The target is Receptor-like protein 4 from Ziziphus jujuba.

Target sequence: MSNEPSLWRFATFNFLLYFFLIWLLSSQLIKFQIVADQFLYDDDVSALEKIADDLGWTVDGGFNNETCNVNSSHYVAAINCNCSFENSTRCRINEIDGSLISERLTGIIPVELANLTYLQSLDLAYNELGGIIPAELGNLKFLSEIDLSGNKLTGKIPDTLGNLIPQISEERN

Starting binder sequence: MKIIVAMNEEDALKAVLERIDELDGEDYVVEYFTLDTENGEIEVVKVSTKDGDDDKTVYFLYRDEE

The two are predicted to dock like this:
Amino acid sequence: MSNEPSLWRFATFNFLLYFFLIWLLSSQLIKFQIVADQFLYDDDVSALEKIADDLGWTVDGGFNNETCNVNSSHYVAAINCNCSFENSTRCRINEIDGSLISERLTGIIPVELANLTYLQSLDLAYNELGGIIPAELGNLKFLSEIDLSGNKLTGKIPDTLGNLIPQISEERN
Amino acid sequence: MKIIVAMNEEDALKAVLERIDELDGEDYVVEYFTLDTENGEIEVVKVSTKDGDDDKTVYFLYRDEE
């Protein structure tokens, strides 16, 4: 078969080493992709700062673009995000879960909530929020669940909340 | 109170029935009304308890199907 048995074994060894190095490099590349940082868009950060001020919600250190990052000291558990933007590196706020806020909120429901254009769920239940439900919440195309139970709100649900229902035209393409 | 948006009447009615089941043995009240919007009327089913406890009140919003 081979005139040089040591050459045959040398060639076989290099072949196996080559595949091992490729496998090792692939493992390292997969690792690096898993560790990509995810940042909240600046306009969502700005809206959130105004929202928290109107709610009377004080967060130590404030909000920034790391608010959605579970590995950051600036992570805020009450703020949930969809981080599928720009190759999974950018986030939009899609849920505010007031049950994870450690203080009882005493402010109002702010109109700036409508600036969180990807918001899907709003839970501010069991606080001391006053005032009305702002009509601007009807501008939130993805908002489908609102829990405002156990507050001090006044007035009726605004007619504009009917705008949260999608228009039926999808089957037409 | 809670506000739930359903995709259609069928999903809304399923959600209403599930809410009634969750109230398990309480005296519940079901009310129907509409909201007038720029894009037409929106149907609302309000499920509450007879004592008027806002914490147990849920509004289901949907658009009527043809």

Every structure described here, and every gain, loss or tie in binding, is a computational estimate rather than a measurement.

The first mutant is K2E+D36E+Y59R. In the starting binder, which is the incumbent, K2 lies against target D147, D36 grazes target D159, and Y59 rests on target I157. Swap in these changes and the design ends up a weaker predicted binder, with no dependable placement on the target. A glutamate may be repelled by D147, and arginine may cover I157 poorly, but the effects cannot be separated.

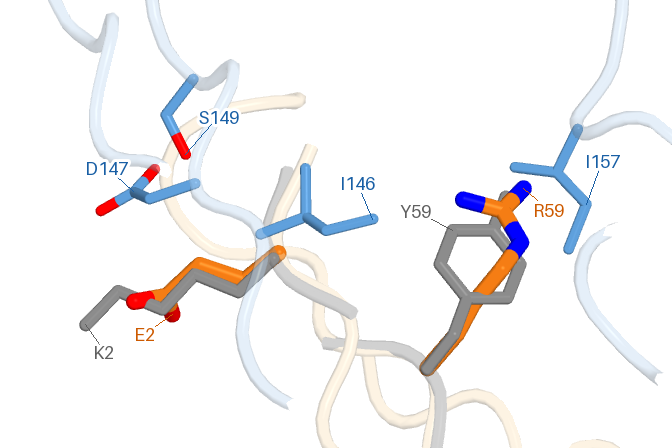
K2E and Y59R overlaid on the earlier pose near target I146, D147, S149 and I157, with old side chains gray, new ones orange and target residues blue. Here and below, any dashes link polar atoms that lie close in one sampled model; a bond that most other predictions lack is treated as absent in the text.

V5S alters a first-strand valine that makes a backbone hydrogen bond with target S144 and contacts target L164 and I165. In a word, the prediction is worse, and the complex no longer models reliably. Serine retains the backbone groups, so the likely loss is the valine's nonpolar bulk and its preference for strands.

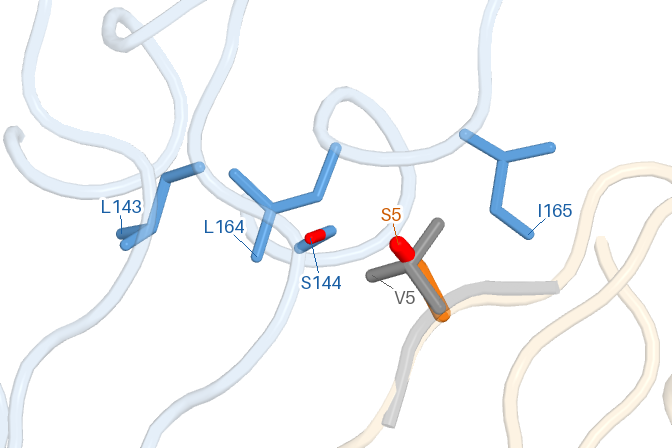
V5S beside target L143, S144, L164 and I165.

Y59D replaces the fourth-strand tyrosine that covers target I157. Carrying it, the binder is expected to interact more weakly than the incumbent. No convincing arrangement emerges, plausibly because a short, charged side chain cannot shield an isoleucine as an aromatic ring does.

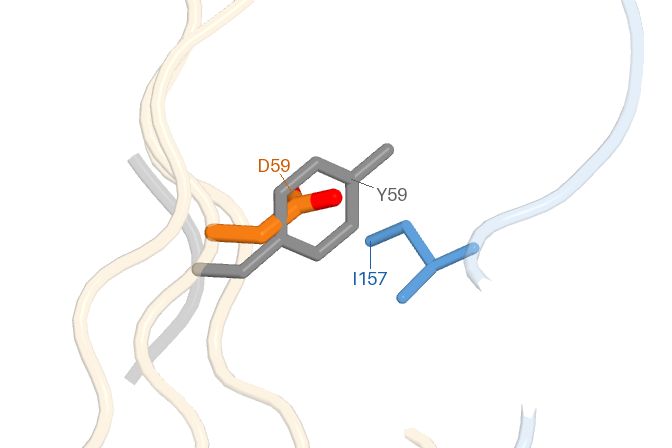
Y59D beside target I157.

In L61F+Y62K+R63I, the original leucine sits against target L161 and I165, the tyrosine brushes I165, and the arginine lightly meets target I165, P166 and I168. Together the changes leave the predicted hold looser than the incumbent's. The binder's position becomes uncertain, and none of these neighbouring changes can be singled out as the cause.

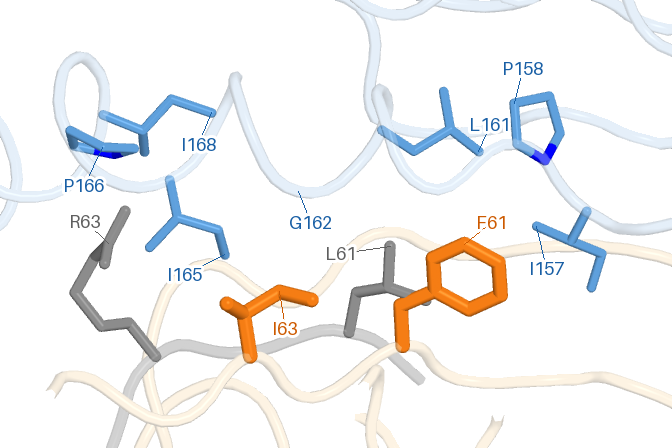
L61F and R63I near target L161, G162, I165, P166 and I168.

L61Y changes only the leucine that meets target L161 and I165. This mutant should bind about as well as the incumbent, which stays in place. The tyrosine keeps both partners and adds target G162, while binder M1 picks up target L148. The site apparently has room for a ring but gains little from it.

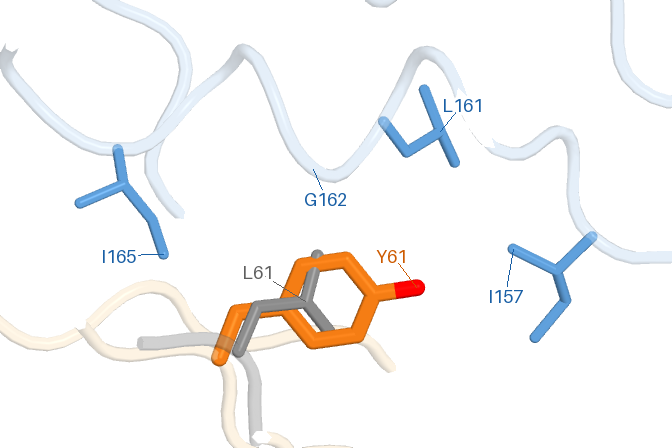
L61Y near target I157, L161, G162 and I165.

I4F+M7Q+L61F alters the same leucine, along with I4, which lies against target E145, and M7, which skims target P166. With these swapped in, the binder ends up weaker in the prediction and has no trustworthy pose. Since tyrosine is tolerated at position 61, ring size there seems an insufficient explanation, and the cause remains open.

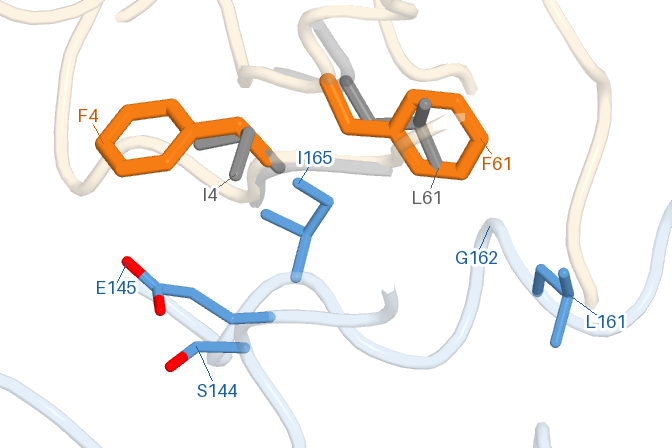
I4F and L61F near target S144, E145, L161, G162 and I165.

Y59M puts a flexible, nonpolar chain in place of the ring over target I157. The one-word computed verdict is worse, again without a settled complex. Hydrophobicity alone appears not to be enough, and the tyrosine's flat, rigid shape may matter for the contact or for the binder's own sheet.

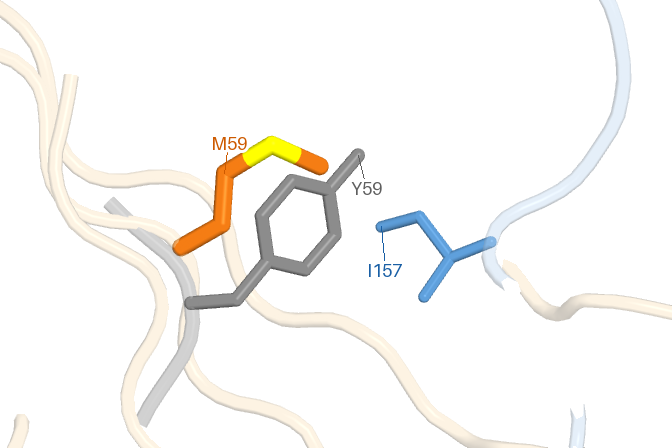
Y59M beside target I157.

I42A trims a third-strand isoleucine that touches target G162 and I165. Carrying it, the binder forms a modelled interaction far stronger than the incumbent's, and the mutant becomes the new incumbent. The alanine touches only G162, but binder M1 gains target L148, binder L35 reaches target L161, and binder T37 hydrogen-bonds to target N163. The isoleucine may have propped the surfaces apart, so that removing it lets its neighbours close in.

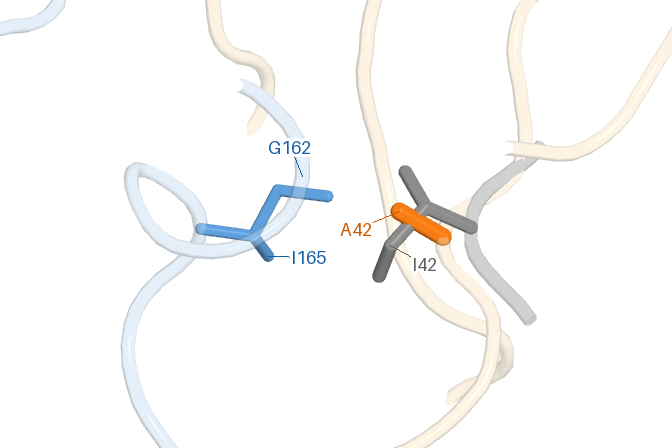
I42A beside target G162 and I165.

D55E, made like the following changes on the I42A background, lengthens a loop aspartate that hydrogen-bonds to the backbone of target G150. It leaves the predicted hold far looser. The glutamate finds no lasting partner, and binder M1 loses target L148. With the charge unchanged, the likely difficulty is that the longer side chain does not fit this loop's present geometry.

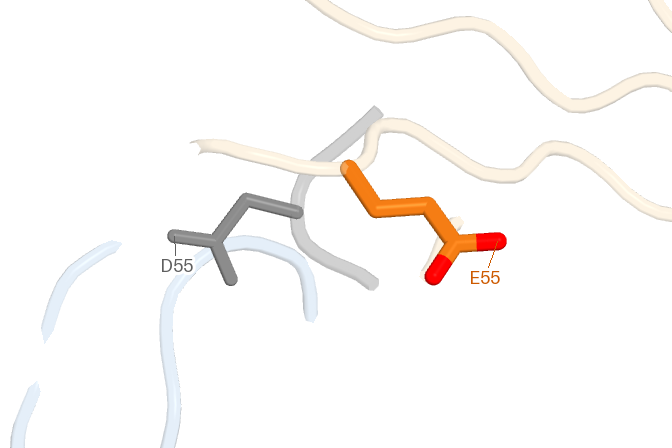
D55E, with the old binder overlaid on the new pose and no target residue near enough to draw.

I3K+D55S+Y59G changes the isoleucine that pairs by its backbone with target I146 and leans on it, the aspartate bonded to target G150, and the tyrosine over target I157. The mutant should bind far less avidly than the incumbent, and it cannot be placed with confidence. Lysine brings charge to a nonpolar site, serine has less reach, and glycine removes a side chain altogether, so any of them could contribute.

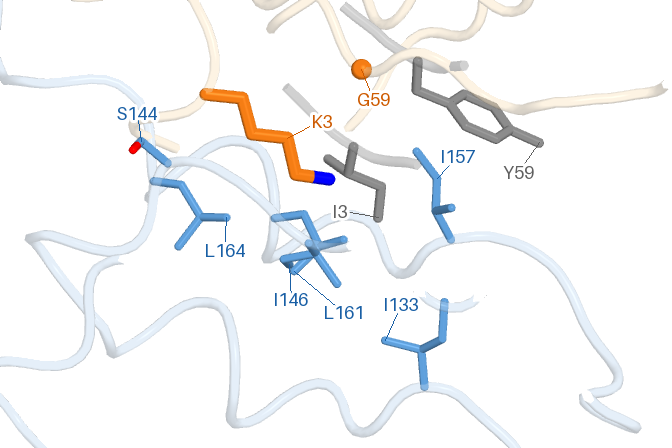
I3K and Y59G overlaid on the earlier pose near target I133, I146, I157, L161 and L164.

Y59Q offers target I157 a neutral amide in place of the ring. Swap it in and the design ends up a far weaker predicted binder. Glutamine still touches I157 and binder K2 gains target E145, but binder M1 loses target L148 and binder I3 loses its side-chain contact with target I146. Merely reaching I157 seems insufficient, and the tyrosine may also help seat the first strand.

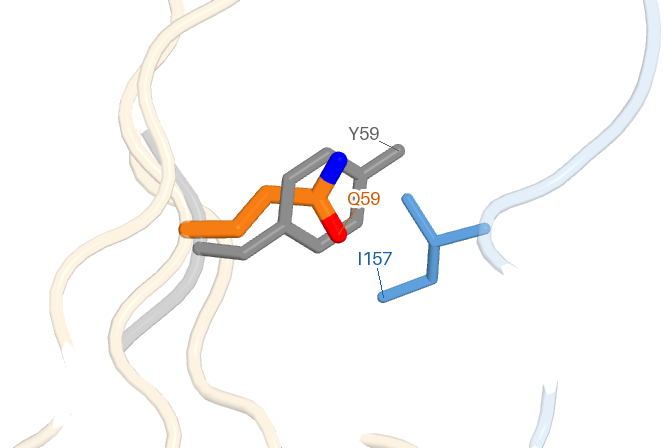
Y59Q beside target I157.

R63Q alters a loop arginine that, in the incumbent, hydrogen-bonds to the backbone of target G162 and lies along target I165. Summed up briefly, the prediction is much worse, with no reliable bound arrangement. Glutamine can donate hydrogen bonds, but it probably lacks the length or charge needed here.

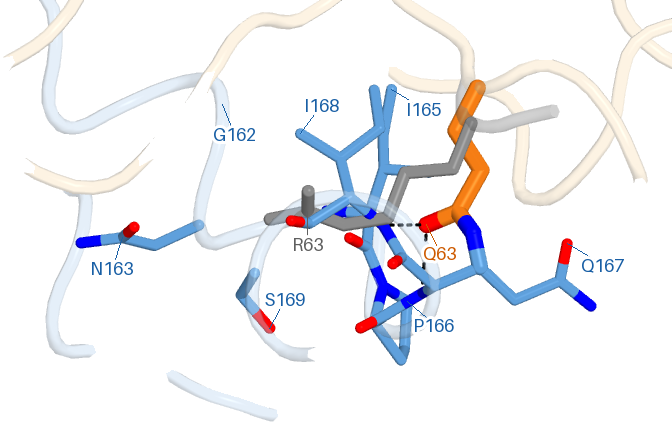
R63Q near target G162, N163, I165, P166 and I168.

R63E reverses the charge of the same contact with target G162 and I165. Carrying it, the binder is computed to interact far more weakly than the incumbent, and its placement is again unresolved. A carboxylate cannot donate to a backbone carbonyl. Since neutral glutamine also fares badly, the loss of arginine probably matters more than the added negative charge.

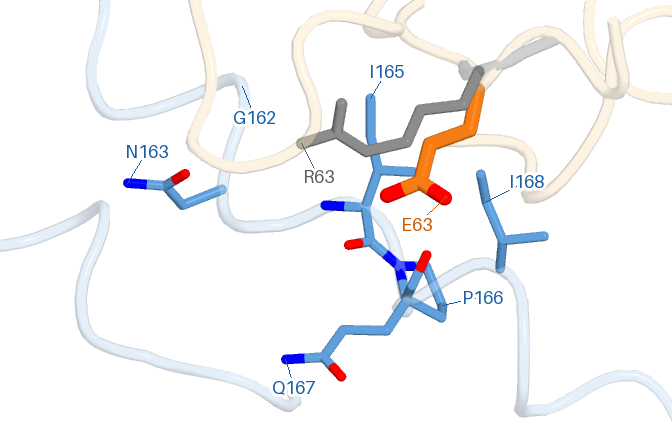
R63E overlaid on the earlier pose near target G162, N163, I165, P166 and I168.

I3L+A42E+R63Q changes that arginine together with the binder's contacts to target I146, at position 3, and target G162, at position 42. The combination leaves the expected hold far looser and yields no credible pose. R63Q is comparably damaging alone, so little can be concluded about the other changes.

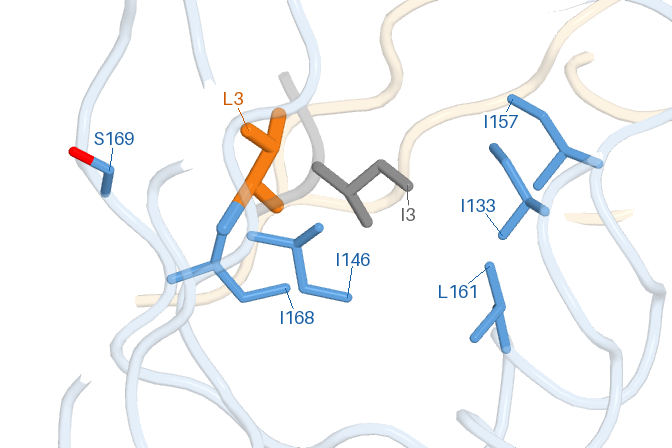
I3L near target I133, I146, I157 and L161.

In A6L+D21N+N39D, the original alanine grazes target I165, the helical aspartate has no steady partner on the target, and the asparagine hydrogen-bonds to target N163. The mutant should bind less avidly than the incumbent. Binder L6 still only grazes I165, N21 stays clear, and D39 gives up N163 for a faint contact with target Q167. Binder T37 also loses its bond to N163, which makes that polar site a plausible, though unisolated, source of the decline.

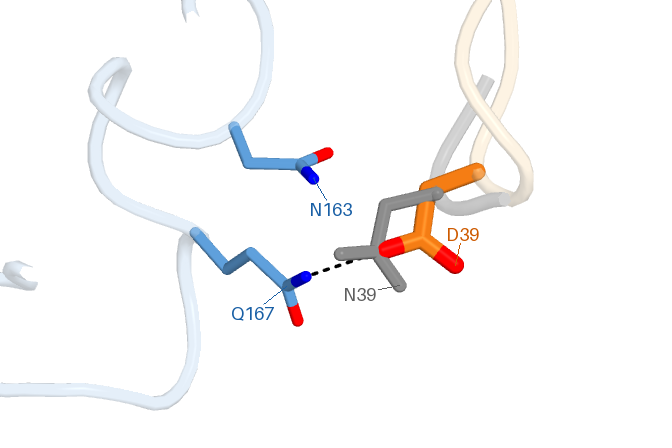
N39D beside target N163 and Q167.

E41R replaces a third-strand glutamate that has no persistent contact with the target. With it swapped in, the design ends up a stronger predicted binder and takes over as incumbent. R41 forms backbone-to-backbone hydrogen bonds with target G162 and I165, and binder I3 gains target I157 and L161. Binder R63 moves its hydrogen bond from target G162 to the backbone of target P166, while binder V5 loses I165. Because the new bonds at position 41 use the main chain, the side chain's role is unclear, though the reversed charge may let the binder settle differently.

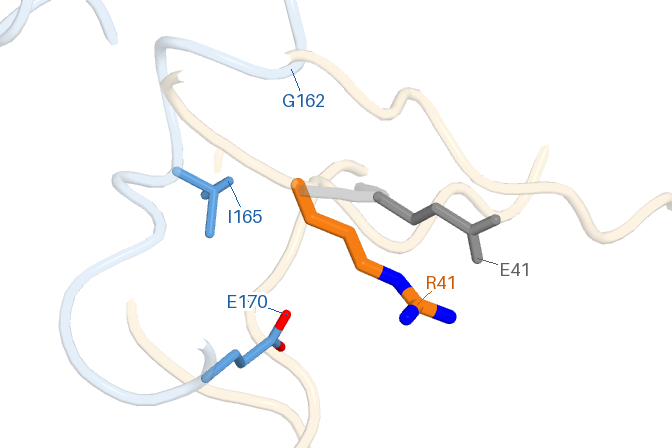
E41R near target G162, I165 and E170.

V16A+T37S+D55E is built on I42A+E41R. The binder's helical V16 makes no steady target contact, T37 touches and hydrogen-bonds to target N163, and D55 bonds to the backbone of target G150. In a word, the prediction is better, and this mutant becomes the incumbent. A16 remains away from the target, S37 bonds to both the side chain and backbone of N163, and E55 lies against target Y126 and G150. Binder L35 also gains target I157. The smaller serine may approach N163 more closely, but no single change can take the credit. D55E is strongly unfavourable in the earlier background, so its effect appears to depend on its surroundings, unless the other changes simply outweigh it.

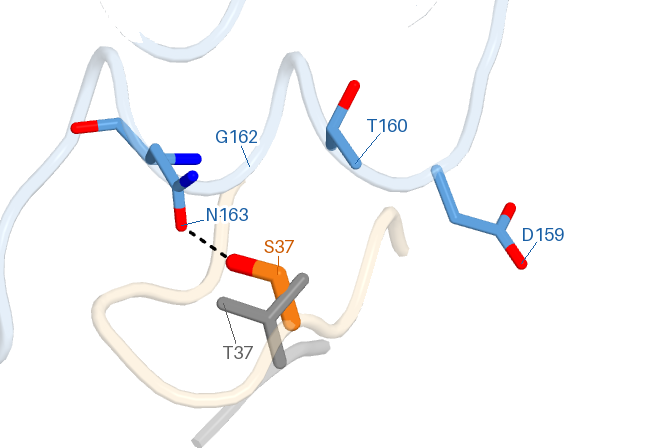
T37S near target D159, T160, G162 and N163.

Y62H alters a fourth-strand tyrosine that only brushes target I165. Carrying it, the binder forms a weaker modelled interaction than the new incumbent. The histidine has no steady target contact. Binder V5 and M7 gain target P166 and binder A42 shifts from I165 to target G162, but binder S37 and R41 lose their bonds to the backbone of target N163 and I165, respectively. The tyrosine may support the binder's shape in a way that its slight contact does not reveal.

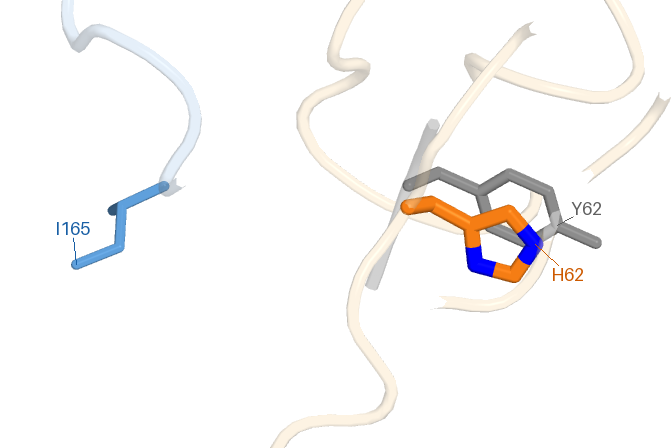
Y62H beside target I165.

Y62Q removes the ring altogether from the same position at the fringe of target I165. It leaves the predicted hold far looser than the incumbent's, with no well-defined complex. Histidine costs less than glutamine, which is consistent with an aromatic residue steadying the binder's sheet.

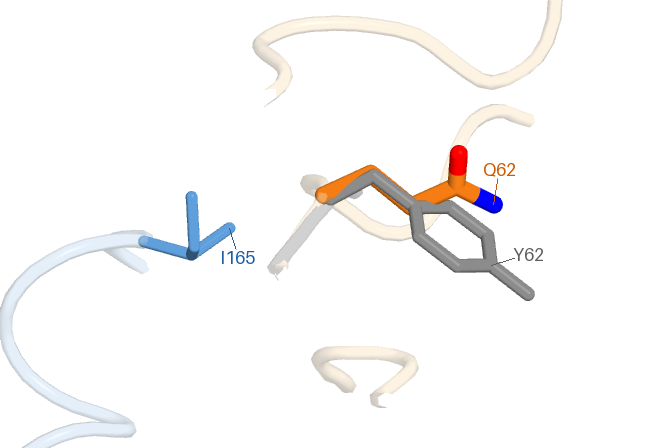
Y62Q overlaid on the earlier pose beside target I165.

The best design overall is therefore V16A+T37S+E41R+I42A+D55E. It is predicted to bind far better than the starting binder, and its interface is modelled with confidence.

Final binder sequence: MKIIVAMNEEDALKAALERIDELDGEDYVVEYFTLDSENGRAEVVKVSTKDGDDEKTVYFLYRDEE

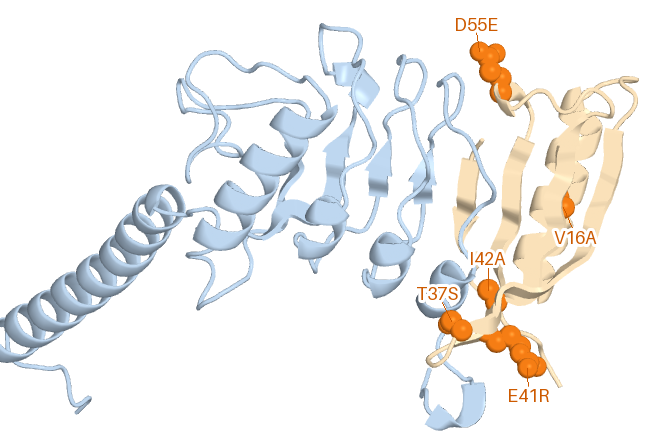
The whole final complex, with the target pale blue, the binder pale orange and the side chains that differ from the start shown as orange spheres.

For this target, the predictions favor a binder whose first strand pairs through M1, I3 and V5 with the backbone of target S144, I146, L148 and S149. Nonpolar side chains at these binder positions, joined by L35, Y59 and L61, cover target I133, I146, L148, I157, L161 and L164. Tyrosine is preferred at 59 over every replacement tried, while 61 accepts leucine or tyrosine. Near target G162 to P166, the models favor a small residue at binder position 42, arginine at 41 and 63, and a hydroxyl at 37 directed toward target N163. At the other edge, the final binder's D54 bonds to the backbone of target G150 and E55 lies against target Y126, although glutamate at 55 is supported only alongside the accompanying changes.

The same predictions argue against a small polar residue at binder position 5, isoleucine's bulk at 42, and glutamine or glutamate at 63. They also discourage replacing either binder Y59 or Y62, even though the latter scarcely meets the target.